User: The target is an HTH merR-type domain-containing protein.

Target sequence: MKLYYSISEVGSILGVEPHTIRYWEKEFKIRPKKRGRRRVYQQNNIDALLLVKELLYDQKYTISGAKRRFKEIKKTGETVIKNTLVFIRDEIAEVVDILEG

Starting minibinder: SSAERRRELEELRDFLEEQIENSDEARAQLEEHQRERARGEPGEGAPSAEQLFELQEEFDAQQEELASAQEVIDEALRSQ

Advisor: Every structure and binding outcome here is predicted from a modelled interface, not measured.

User: What do the binder mutations Val72Ile, Ile73Ser and Glu75Phe do in the first step?

Advisor: The variant scores far below the starting design. Originally, Val72 rests against the target's Ile81, Ile73 grazes it, and Glu75 bonds to target Lys74 and the Arg31 backbone. Phenylalanine cannot make those polar bonds, which may contribute, but the variant has no reliable placement to confirm this.

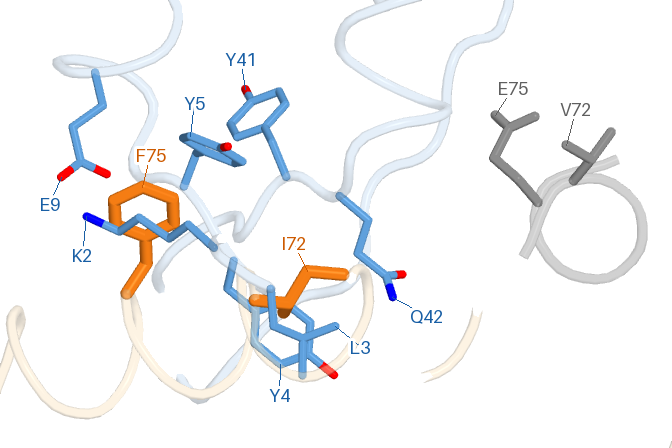
Glu75Phe and Val72Ile overlaid on the earlier pose, with old side chains gray, new ones orange and target residues, including Tyr4, Tyr41 and Gln42, blue. Only one of the repeated predictions is pictured each time, with dashes for its possible hydrogen bonds; some don't hold up in repeat predictions, and the text doesn't count them.

User: What about Leu30Trp with Ile73Tyr?

Advisor: By the model, this design is much less likely to bind. Leu30 originally meets the target's Leu99, and Ile73 lies near its Ile81. Large rings might crowd these spots, though their positions are uncertain.

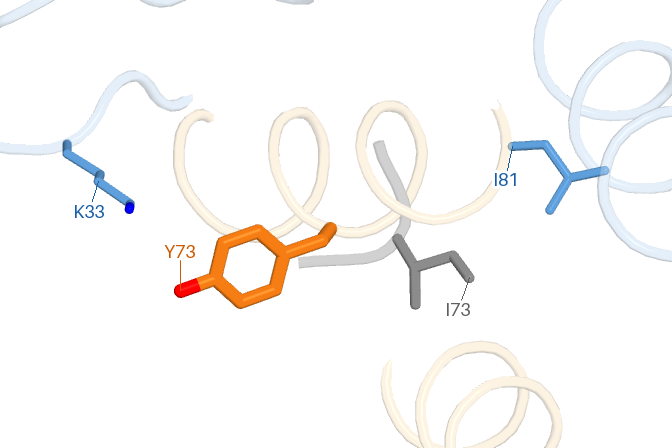
Ile73Tyr superimposed on the earlier pose, with target Lys33 and Ile81.

User: And Phe15Leu, Leu66Asn and Glu75Phe?

Advisor: They come out far behind in the prediction, with no dependable binding arrangement. Phe15 normally covers the target's Leu85, Val86 and Arg89, while Leu66 meets its Ile88. The mutations plausibly sacrifice both nonpolar contact and the polar bonds of Glu75.

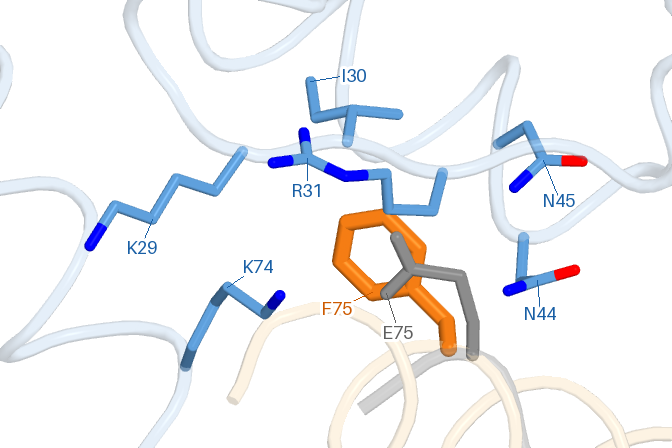
Glu75Phe laid onto the earlier pose, near target Arg31, Asn45 and Lys74.

User: How do Glu8Ile and Glu65Arg fare?

Advisor: The modelled interface deteriorates sharply. Glu8 only brushes the target's Lys75, and Glu65 its Thr84 and Ile88. Such light contacts do not explain the drop, and the new ones cannot be assigned.

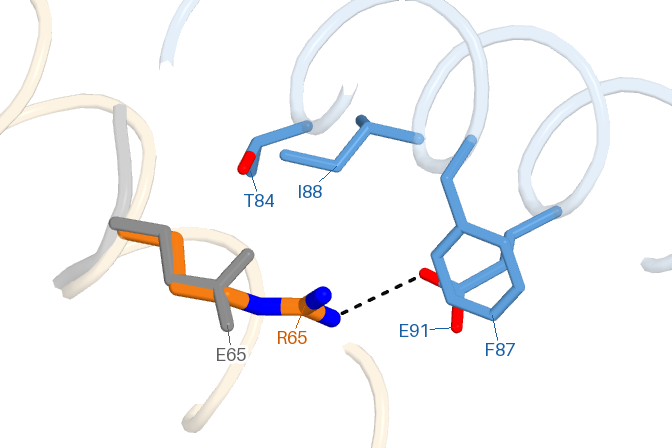
Glu65Arg with target Thr84, Phe87, Ile88 and Glu91.

User: What happens with Phe15Trp and Ala69Val?

Advisor: The pair is predicted to destabilize the complex greatly. Both side chains grow, one against the target's patch around Leu85, the other at the edge of its Ile81. Crowding is possible, but the model settles on no clear fit.

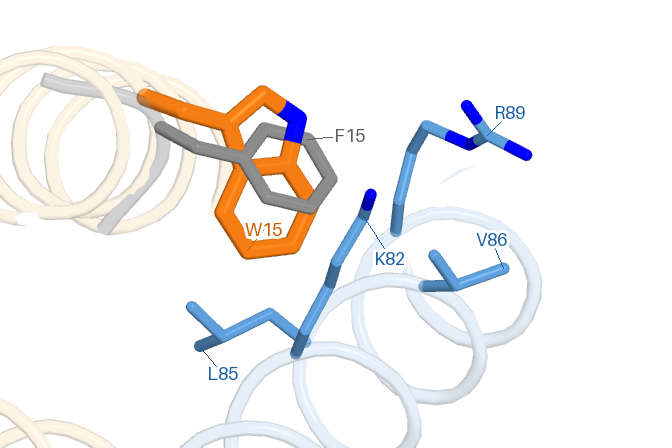
Phe15Trp overlaid on the earlier pose, with target Leu85, Val86 and Arg89.

User: And Leu12Asp with Ala26Tyr?

Advisor: This scores far below the start, which remains the best design so far. Leu12 nestles against the target's Ile81 and Lys82, while Ala26 skims its Ile92, Val96 and Leu99. Burying a charge or adding bulk could be costly, although the variant's placement is unresolved.

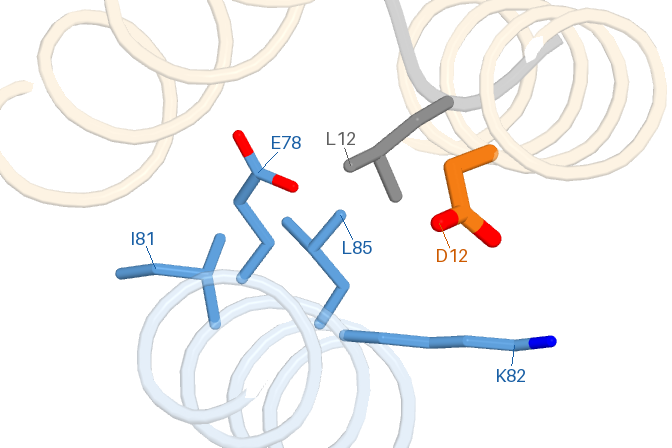
Leu12Asp with target Glu78, Ile81, Lys82 and Leu85.

User: What comes of Arg5Asp, His33Asn and Gln62Tyr?

Advisor: The modelled interface improves, and all three carry forward. In the binder's first helix, position 5 trades a salt bridge with target Glu78 for one with Lys75. Asn33 still touches target Leu99 but loses histidine's hydrogen bond to its backbone. In the second helix, Tyr62 keeps the contact with target Ile88 and the hydrogen bond to Glu91, while the binder's Phe59 takes over contact with Ile92.

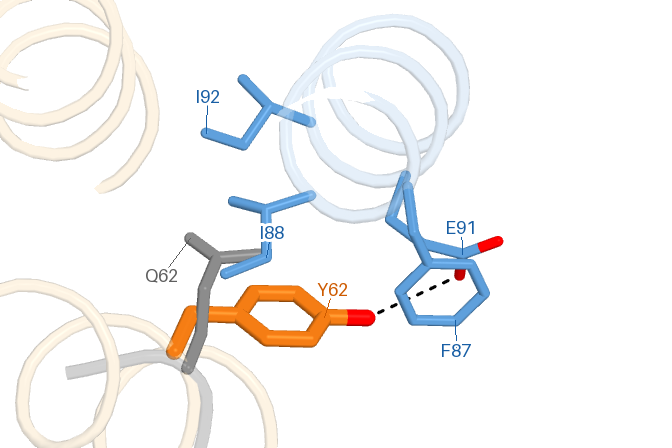
Gln62Tyr with target Phe87, Ile88, Glu91 and Ile92.

User: What if Asn33His and Tyr62Gln reverse two of those?

Advisor: The prediction is about level, so Asn33 and Tyr62 stay. His33 regains its bond to the target's Leu99 backbone, while Gln62 touches Ile88 without bonding to Glu91. This variant differs from the start only by Arg5Asp, suggesting that this mutation supplies most of the previous gain.

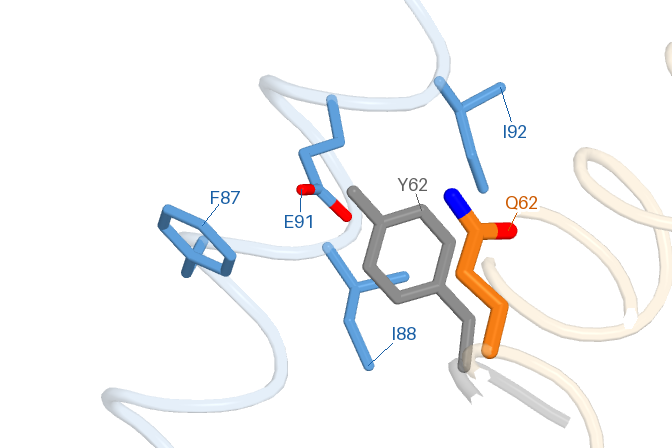
Tyr62Gln with target Phe87, Ile88, Glu91 and Ile92.

User: How about Phe15Tyr, Glu71Leu and Val72Thr?

Advisor: This step comes out behind in the prediction. Tyr15 stays on the target's Leu85 and Val86 and hydrogen-bonds to Arg89. However, Leu71 exchanges a salt bridge with target Lys33 for a backbone hydrogen bond to Asn44, and Thr72 retains Ile81 but loses Asn44. The new bonds may not repay those losses.

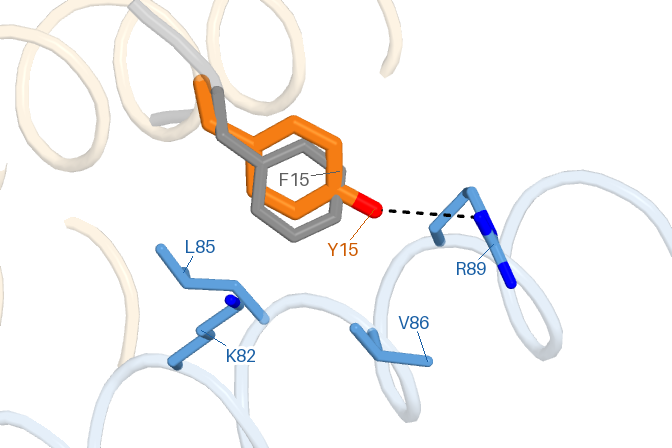
Phe15Tyr with target Leu85, Val86 and Arg89.

User: What do Asp5Trp, Gln19Phe and Arg78Glu do?

Advisor: They make binding much less likely, by the model. They replace side chains that engage the target's Lys75, Arg89 and Arg31, respectively. Losing the salt bridge to Lys75 and the hydrogen bond to the Arg31 backbone could matter, but no trustworthy structure emerges.

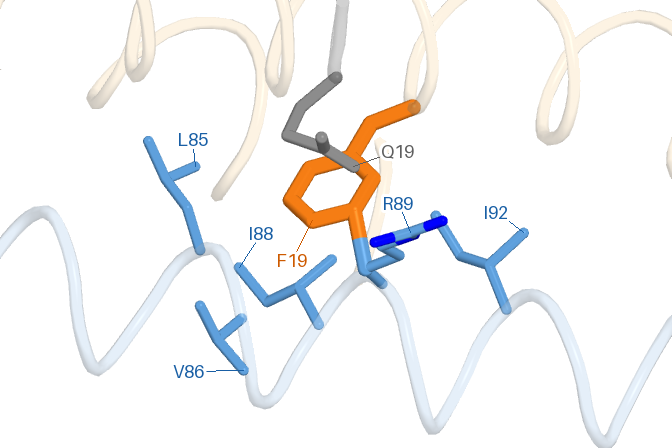
Gln19Phe with target Leu85, Ile88, Arg89 and Ile92.

User: And Ser23His, Glu65Gln and Glu75Asp?

Advisor: The variant scores above the best design so far and replaces it. His23, like serine, only grazes the target's Ile92. Gln65 settles against target Ile88, perhaps because a neutral amide suits that nonpolar neighbour better than a charge. The shorter Asp75 leaves target Arg31 and Lys74 to hydrogen-bond with Asn45. No single mutation can take the credit.

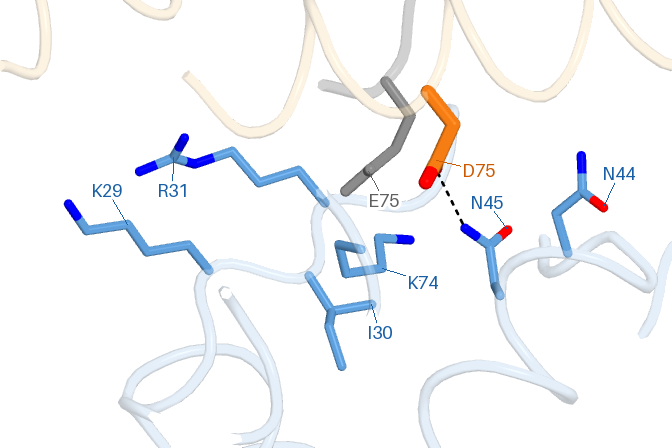
Glu75Asp with target Arg31, Asn44, Asn45 and Lys74.

User: Where do Phe15Val, Glu71Arg and Ser79Ala lead?

Advisor: The modelled interface deteriorates badly. Val15 reaches the target's Leu85 but no longer Val86 or Arg89. Arg71 loses the salt bridge to target Lys33, and Ala79 touches Lys29 without serine's hydrogen bonds to Lys29 and Arg31. Any of these losses could contribute.

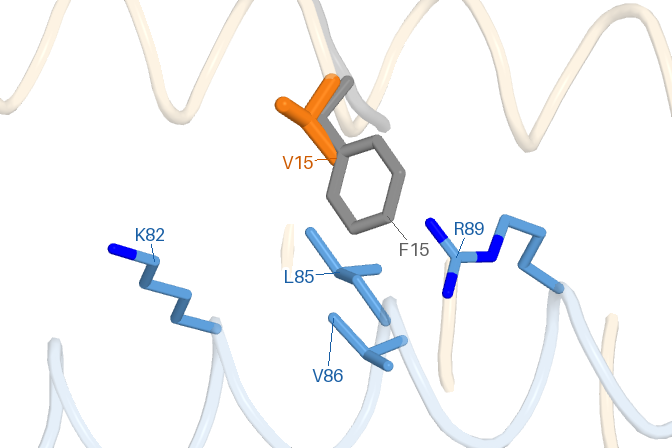
Phe15Val with target Leu85, Val86 and Arg89.

User: What about Gln29Ser and Gln80Phe?

Advisor: The design scores about the same, and neither is kept. Both positions seem peripheral: Ser29 still skims the target's Leu99 and Glu100, while Phe80, at the binder's tip, loses a faint contact with Arg31 and finds no lasting partner.

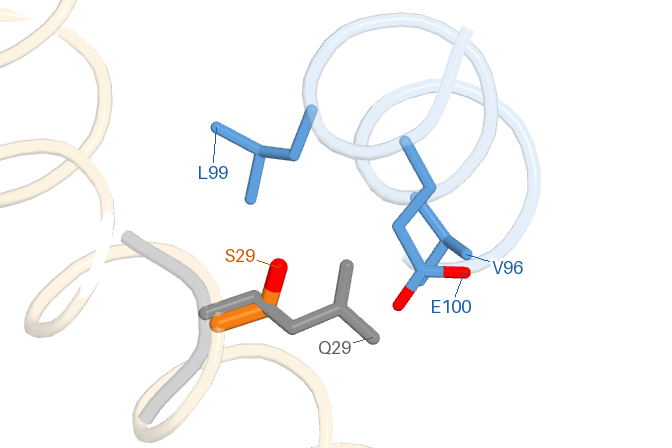
Gln29Ser with target Val96, Leu99 and Glu100.

User: How do Phe59Leu and Val72Leu fare?

Advisor: They come out ahead in the prediction and join the best design so far. Leu59 preserves the contact with target Val95, and Leu72 reaches Asn44 as well as Ile81. The binder's Pro47 and Leu55 now meet target Ile98, with Pro47 also touching Leu99. Together, the new leucines may seat the second helix more snugly.

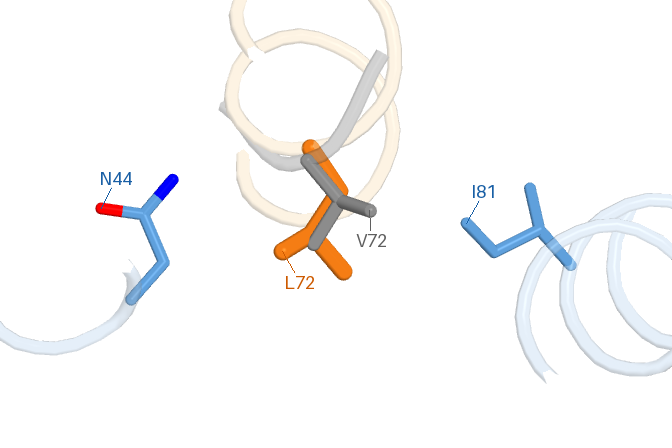
Val72Leu with target Asn44 and Ile81.

User: What follows from Phe15Val, Gly45Ala and Arg78Leu?

Advisor: These are predicted to destabilize the complex substantially. Val15 again keeps only target Leu85. Leu78 loses arginine's hydrogen bonds to target Arg31 and its contact with Lys33. Loop residue 45 still just brushes target Gly101, so the other two mutations are likelier causes.

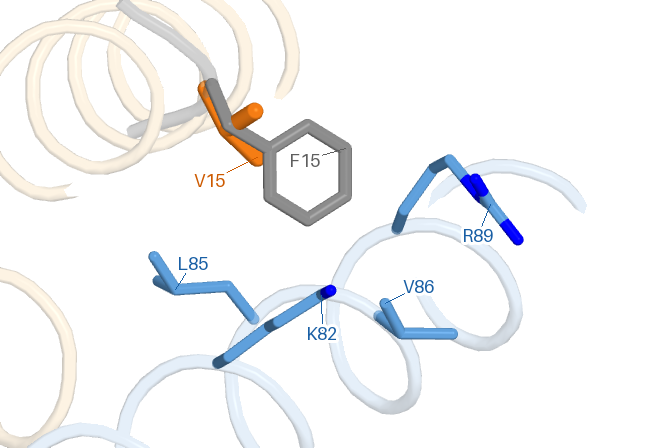
Phe15Val with target Lys82, Leu85, Val86 and Arg89.

User: And Asn33Trp, Tyr62Arg and Gln65Phe?

Advisor: This variant scores far below the best design so far. Trp33 stays on target Leu99, Arg62 forms a salt bridge with Glu91, and Phe65 spreads from Ile88 onto Ile81, Thr84 and Leu85. Yet the binder's Leu30, Pro47 and Leu55 lose contact with Leu99, Ile98 and Val95, respectively. Local gains may come at the expense of the fit farther along.

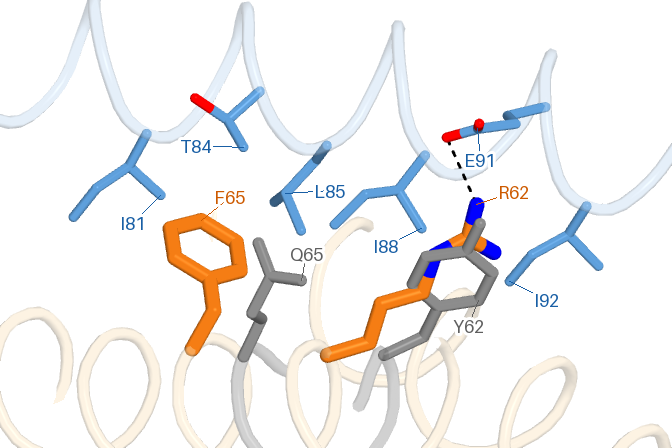
Tyr62Arg and Gln65Phe with target Ile81, Leu85, Ile88 and Glu91.

User: Which design is best overall?

Advisor: The one carrying Arg5Asp, Ser23His, His33Asn, Phe59Leu, Gln62Tyr, Glu65Gln, Val72Leu and Glu75Asp. It scores far above the start, and its interface is predicted with confidence.

Final sequence: SSAEDRRELEELRDFLEEQIENHDEARAQLEENQRERARGEPGEGAPSAEQLFELQEELDAYQEQLASAQELIDDALRSQ

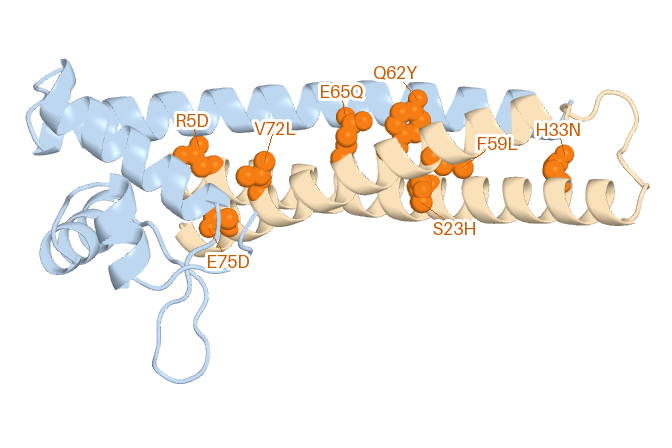
The whole final complex, with the target pale blue, the binder pale orange and side chains that differ from the start as orange spheres.

User: What does this target want from a binder?

Advisor: The predictions favor a nonpolar face along the target's helix from Ile81 to Leu99, supplied by the binder's Phe15, Pro47 and leucines at 12, 16, 30, 55, 59, 66 and 72. Around it, they favor an acid at binder position 5 near target Lys71 and Lys75, Glu71 opposite target Lys33, and hydrogen bonds from Asp75, Arg78 and Ser79 to target Asn45, Arg31 and Lys29, respectively. The binder's neutral Gln65 and Tyr62 fit beside target Ile88, though glutamine also serves at 62.

They disfavor variants that replace Phe15, put polar residues at 12 or 66, or remove the polar contacts at 71 and 78. Most variants that add bulky rings also fall behind, even one that gains local contacts. These mutations come in combinations, so each individual warning is an inference.